# A nanobody against a bacterial DUF2442 domain-containing protein

The target was a DUF2442 domain-containing protein from bacteria.

Target sequence: MPSLVAVSALPSYYLQVSYEDGTTGKVNLSHLVGQGVFSAWQDVSFFNQVKVGEFGELTWGQGIDLCPDALYLQLTGKSPEEVFPGSSLNSHA

Starting nanobody, numbered sequentially along the chain: QVQLQESGGGLVQAGGSLRLSCAASGSVSSIDGMGWYRQAPGKEREFVATIFSDGSTLYADSVKGRFTISRDNAKNTVYLQMNSLKPEDTAVYYCAVGREVNGVVRPSDYYWGQGTQVTVSS

In silico complex, binder last:
Amino acid sequence: MPSLVAVSALPSYYLQVSYEDGTTGKVNLSHLVGQGVFSAWQDVSFFNQVKVGEFGELTWGQGIDLCPDALYLQLTGKSPEEVFPGSSLNSHA
Amino acid sequence: QVQLQESGGGLVQAGGSLRLSCAASGSVSSIDGMGWYRQAPGKEREFVATIFSDGSTLYADSVKGRFTISRDNAKNTVYLQMNSLKPEDTAVYYCAVGREVNGVVRPSDYYWGQGTQVTVSS
């Protein structure tokens, strides 16, 4: 899976992301707002603090993180089988 | 086809500044992202910055706060203002423009410039 190289927050709980293979696009996270730890995103200024963490994760700090591989698959419409032929597991999801 | 004309590279002392520019011409109507990648000797090409037609930007963490990307949509031209340059910024800088298809720019949808050398001396 390509690594996440850049992220920024956009209005309406979108993220703009770029990956090391050049893949770039926008991902909607509004469906997660208010669920569990993502209730913190109801403060939009907090949501806007997203960055690439030390381990290549999407992070808001305070233990609130997302795996970038899930966003890559959502953005590209690919399955784990299409990216890692012969794999039945997504080690990052 | 899209043609890219880059300029602005050169030799500069650490702490100095350079401004790169890249003009796109040809079949430019579907271009959304315009930006820059760089490749140092013996390293893979890495993302630097992109600006989109709506004005939103992305930066690599290594350049945030030092580099500023901008564009002139009327001229289809992207600029990279590089301040507080460091020796590790030494690389060939490539203009890259991307076609958006269904909300995404894929690796195969990029057009690339020939590259311009930036050398930062200590």

All structures and binding effects described here came from computation, not from measurement.

## CDR3 and the edge of CDR2

The first candidate, P107E in CDR3, was predicted to destabilize the complex severely. The binder's Pro107 had packed against the target's Asp21 and Thr23, but glutamate yielded no reliable bound structure. Losing the rigid ring may have hurt, as may placing a negative charge beside Asp21.

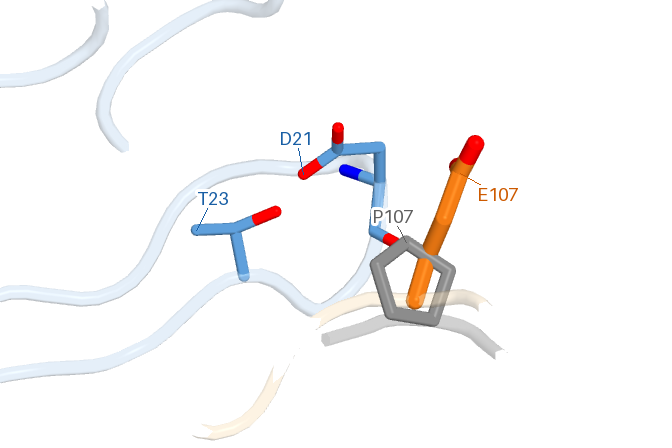
P107E beside the target's Asp21 and Thr23, with the old side chain in gray, the new one in orange and target residues in blue. Here and below, any dashes link polar atoms that lie close in one sampled model; the text counts only contacts that most of the models share.

Y59F, in CDR2, was predicted to stabilize the complex and became the incumbent. The swap removed a hydroxyl from a ring that only grazed the target's Ala6, before and after, so the contacts did not explain the gain.

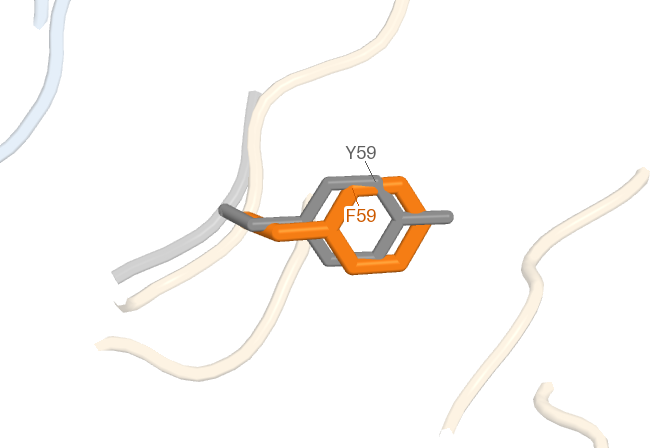
Y59F, with no target residue close enough to be drawn.

V105I, in CDR3, was also predicted to stabilize the complex, and it joined Y59F in the incumbent. Both valine and isoleucine made a backbone-to-backbone hydrogen bond with the target's Thr24. No new contact appeared, though a slightly larger nonpolar side chain may have supported the loop better.

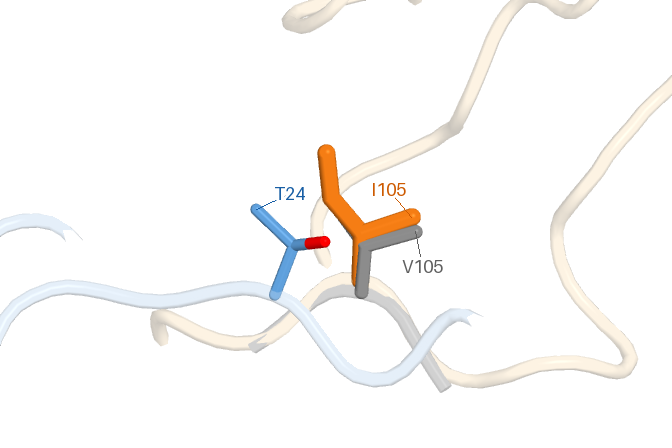
V105I beside the target's Thr24.

## CDR2 against the target's strands

L58F was predicted to destabilize the complex sharply. The binder's Leu58 had lain across the target's strands, touching Ala6, Val7, Ser8, Gln16 and Ser18. Phenylalanine left no credible docking arrangement, perhaps because its broad ring could not fit where leucine did.

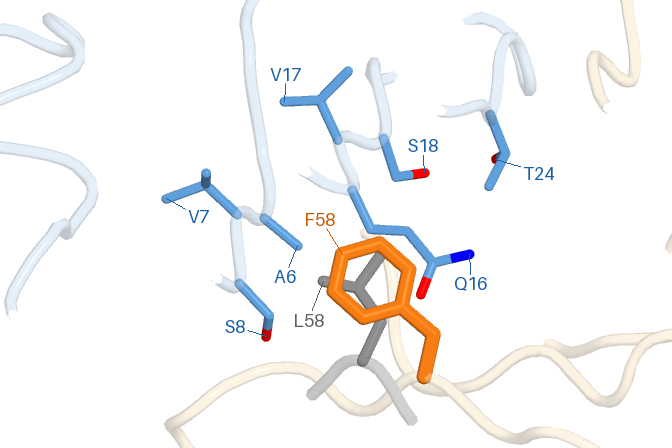
L58F among the target's Ala6, Val7, Ser8, Gln16 and Ser18.

Next door, T57P left the predicted stability about the same and was not kept. Threonine and proline each just brushed the target's Ser8, suggesting that this side chain contributed little.

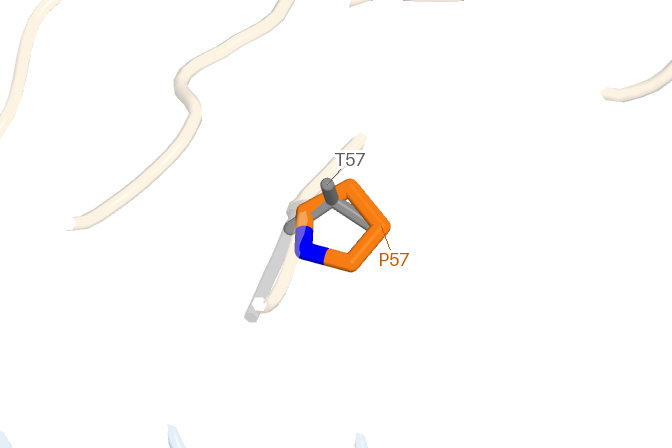
T57P, with no target residue near enough to show.

With L58D, the prediction was a heavily destabilized complex. Leucine's contacts with the target's strands gave way to a pose too uncertain to interpret. Aspartate is shorter and charged, and burying it against partly nonpolar surface would probably be costly.

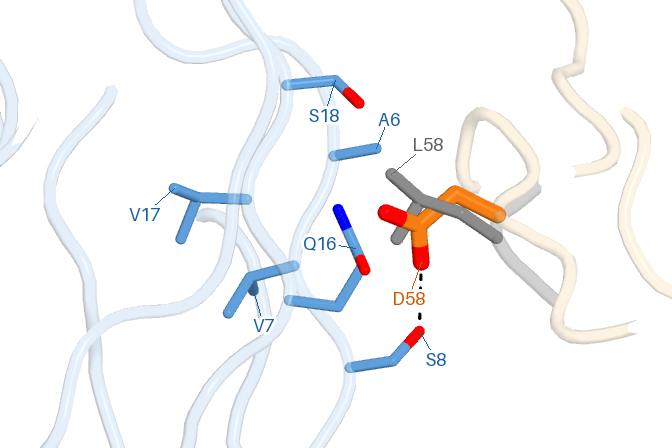
L58D facing the target's Ala6, Val7, Ser8, Gln16 and Ser18.

## Along the CDR3 loop

P107V was predicted to destabilize the complex greatly. Valine packed on the target's Asp21 as proline had, but the binder's Tyr110 lost its hydrogen bond to the target's Thr24. New contacts, from the binder's Ser56 and Arg106 to the target's Gln16 and Thr76 respectively, did not compensate. Since an uncharged replacement also fared badly, proline's hold on the loop's shape was probably important.

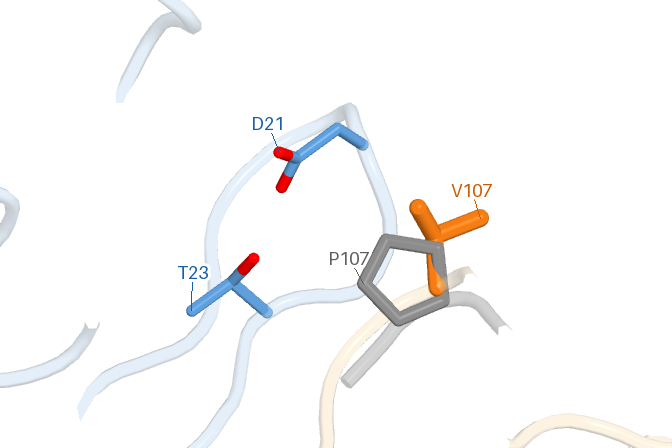
P107V next to the target's Asp21 and Thr23.

V104I made no appreciable difference to predicted stability, so the incumbent kept valine. Isoleucine preserved the packing on the target's helical Leu75 and also reached Thr23. There was evidently room for the larger side chain, but no reward for it.

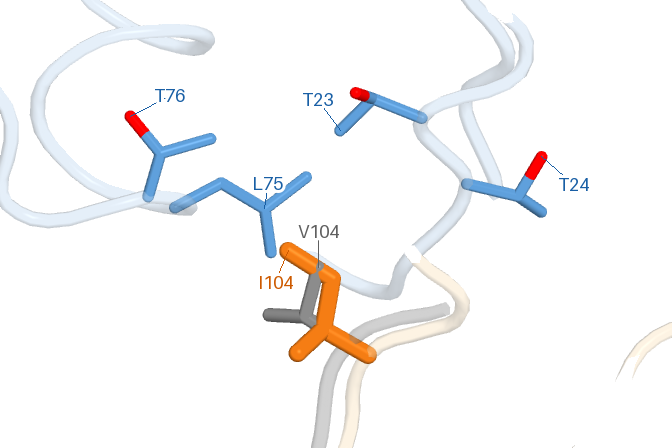
V104I near the target's Thr23, Thr24, Leu75 and Thr76.

The candidate carrying I105N was predicted to destabilize the complex markedly. Asparagine retained the backbone bond to the target's Thr24 and added a hydrogen bond of its own to that residue, while the binder's Tyr110 lost its bond there. The binder's Ser56 gained a bond to the target's Gln16, and its Pro107 reached the target's Gly22, to no net benefit. The polar amide may have competed with Tyr110 for Thr24, which valine and isoleucine could not do.

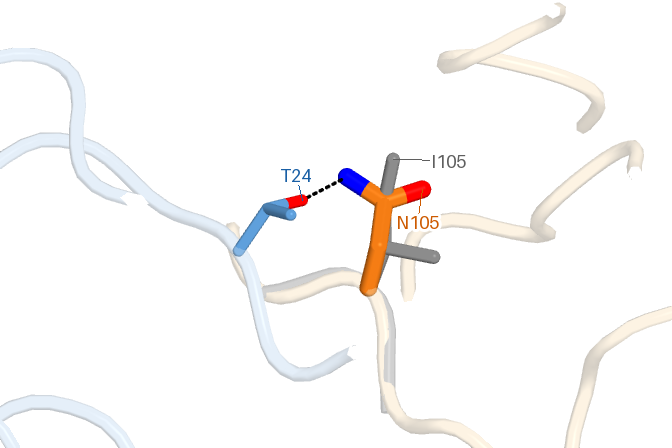
I105N alongside the target's Thr24.

Y110F was predicted to destabilize the complex by a wide margin. The binder's tyrosine had packed on the target's Gly22 and formed hydrogen bonds with the Gly22 backbone and with Thr24. Phenylalanine kept the packing and lost the bonds, which pointed to the hydroxyl as the critical group.

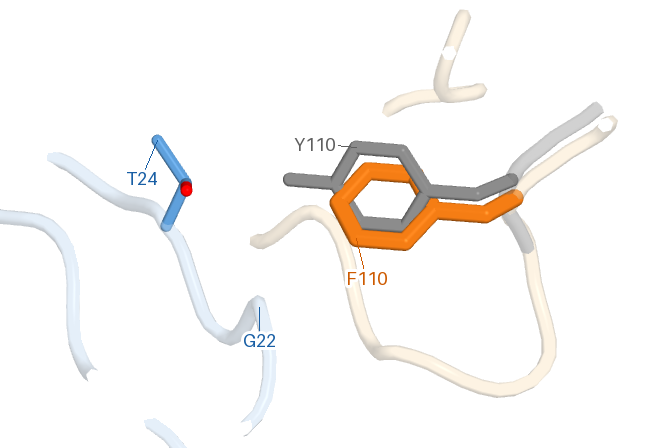
Y110F by the target's Gly22 and Thr24.

## CDR2 from position 52 to position 58

L58I was predicted to destabilize the complex. Isoleucine still touched the target's Ala6, Val7, Ser8 and Gln16, but traded Ser18 for Val17. It matches leucine in size and branches closer to the backbone, so shape appeared to matter as well as hydrophobicity.

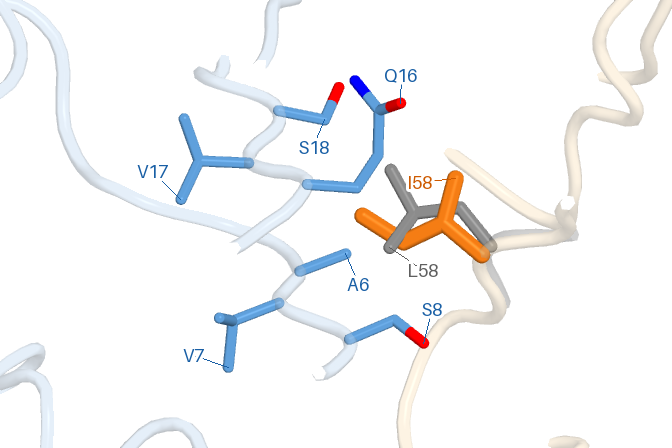
L58I against the target's Ala6, Val7, Ser8, Gln16, Val17 and Ser18.

For L58W, the predicted destabilization was severe. No dependable bound pose emerged to replace leucine's fit across the target's strands. As with phenylalanine, the aromatic side chain was probably too bulky.

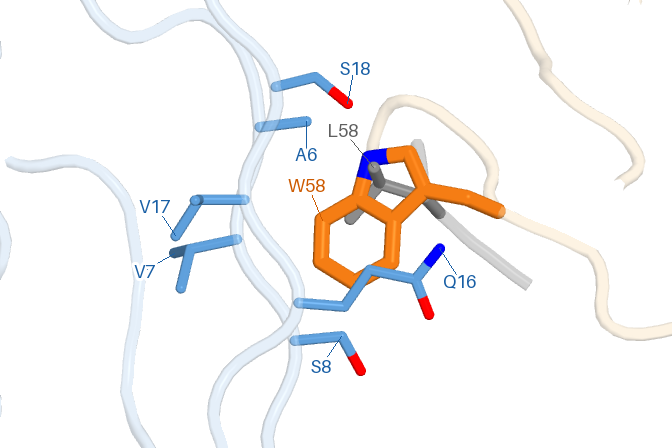
L58W among the target's Ala6, Val7, Ser8, Gln16 and Ser18.

F52V was predicted to destabilize the complex strongly. The binder's Phe52 had rested on the target's Gln16 and Thr24, whereas valine hardly reached Gln16. The binder's Ser56 and Leu58 picked up contacts with the target's Gln16 and Val17 respectively, but these apparently could not replace the ring's coverage.

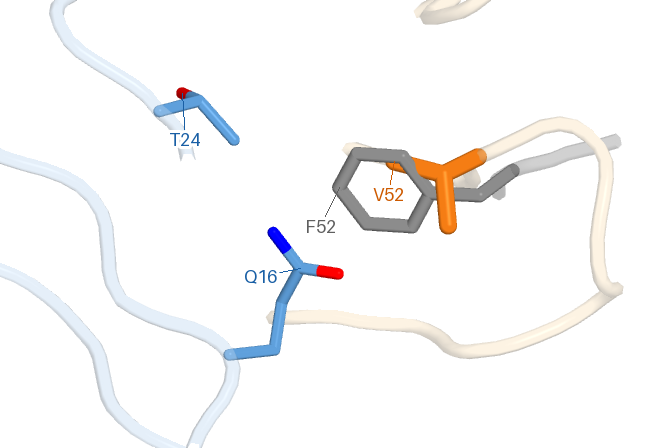
F52V near the target's Gln16 and Thr24.

S56K was predicted to destabilize the complex. Serine had only skimmed the target's Leu10 and Gln16. Lysine packed on Leu10, but the binder's Leu58 lost touch with the target's Ser18. The new positive charge also sat near the target's Lys26 and may have been repelled.

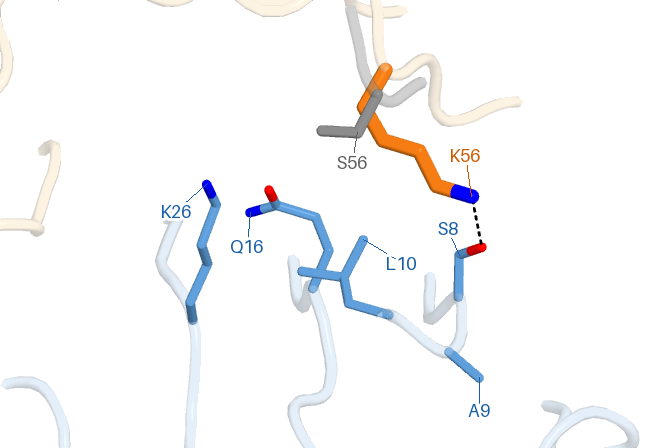
S56K near the target's Leu10, Gln16 and Lys26.

Another candidate, L58V, was predicted to destabilize the complex substantially. Valine held on to the target's Ala6, Val7, Ser8 and Gln16 but lost Ser18. In CDR3, Ile105 and Arg106 gained packing on the target's Thr24 and Thr76 respectively, while Tyr110 lost its hydrogen bond to Thr24. The shorter side chain may have let the whole binder settle differently.

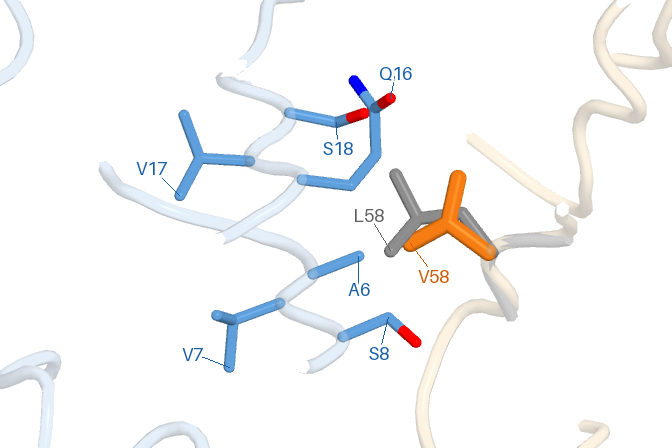
L58V over the target's Ala6, Val7, Ser8, Gln16 and Ser18.

S56D was predicted to stabilize the complex and entered the incumbent. Where serine had made only glancing contact, aspartate packed on the target's Leu10 and Lys26 and formed a salt bridge with Lys26, already the partner of the binder's Asp54. Packing spread elsewhere too: the binder's Phe47 reached the target's Ser18, its Thr50 reached Thr24, and its Phe52 reached Gly25. Lysine had also packed on Leu10, so charge was the likely reason for their opposite outcomes.

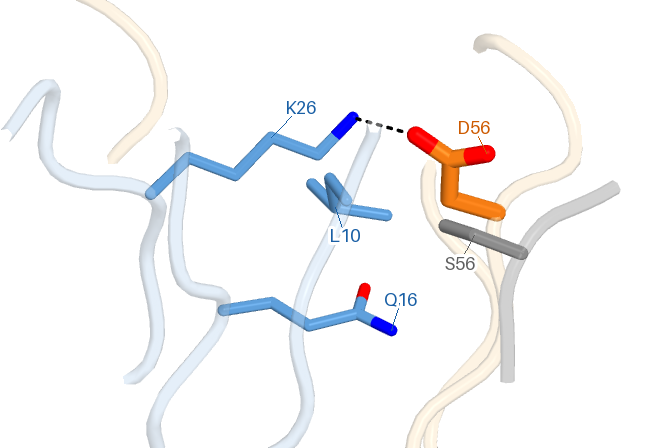
S56D with the target's Leu10, Gln16 and Lys26.

## CDR3 beside the target's Asp21 and Thr23

P107G was predicted to destabilize the complex drastically. Proline's packing on the target's Asp21 and Thr23 gave way to a hydrogen bond from the glycine backbone to Thr23, and the binder's Gly103 lost its backbone pairing with the target's Lys26. Like glutamate and valine, glycine lacks proline's ring and may have left CDR3 too free to shift.

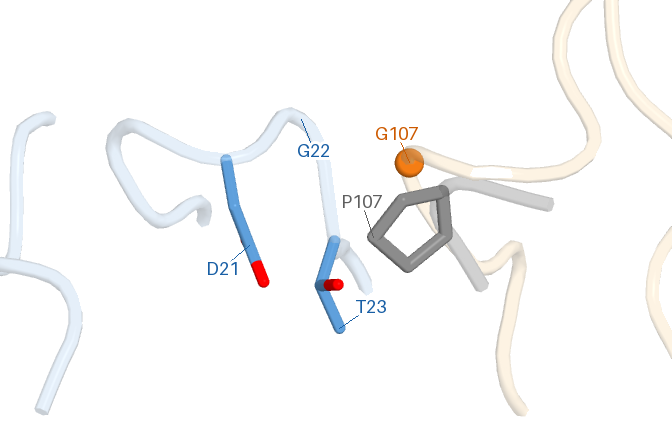
P107G beside the target's Asp21, Gly22 and Thr23.

## The whole interface

The best design carried Y59F, V105I and S56D, and it was predicted to form a far more stable complex than the starting nanobody, with a confidently modelled interface.

Final sequence: QVQLQESGGGLVQAGGSLRLSCAASGSVSSIDGMGWYRQAPGKEREFVATIFSDGDTLFADSVKGRFTISRDNAKNTVYLQMNSLKPEDTAVYYCAVGREVNGVIRPSDYYWGQGTQVTVSS

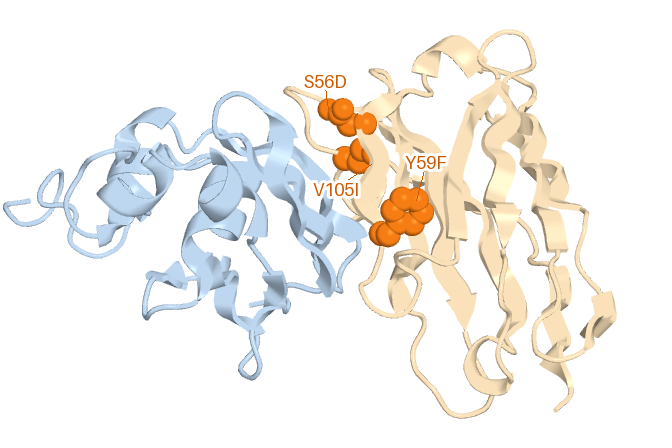
The whole final complex, with the target in pale blue, the binder in pale orange and the side chains changed from the start as orange spheres.

On the CDR2 side, the predictions favored a close fit to the target's strands. Binder position 58 needed leucine, since aromatic, charged, smaller and differently branched replacements all fared worse. Position 52 preferred phenylalanine to valine for covering the target's Gln16 and Thr24. Near the target's Lys26, the models favored aspartate at position 56, alongside the binder's Asp54, and penalized lysine. Phenylalanine at 59 helped for reasons the contacts did not reveal.

In CDR3, the predictions favored proline at 107, tyrosine with its hydroxyl at 110, and a nonpolar residue at 105, with isoleucine the best of those tried. Backbone bonds from the binder's Gly103 and Ile105 to the target's Lys26 and Thr24 completed this patch. Position 104, like 57 in CDR2, tolerated its swap without benefit.

The changes to avoid, according to these predictions, were those that disturbed the fit of the binder's Leu58 or Phe52, removed its Pro107, or cost its Tyr110 the bond to the target's Thr24, even when new contacts appeared elsewhere.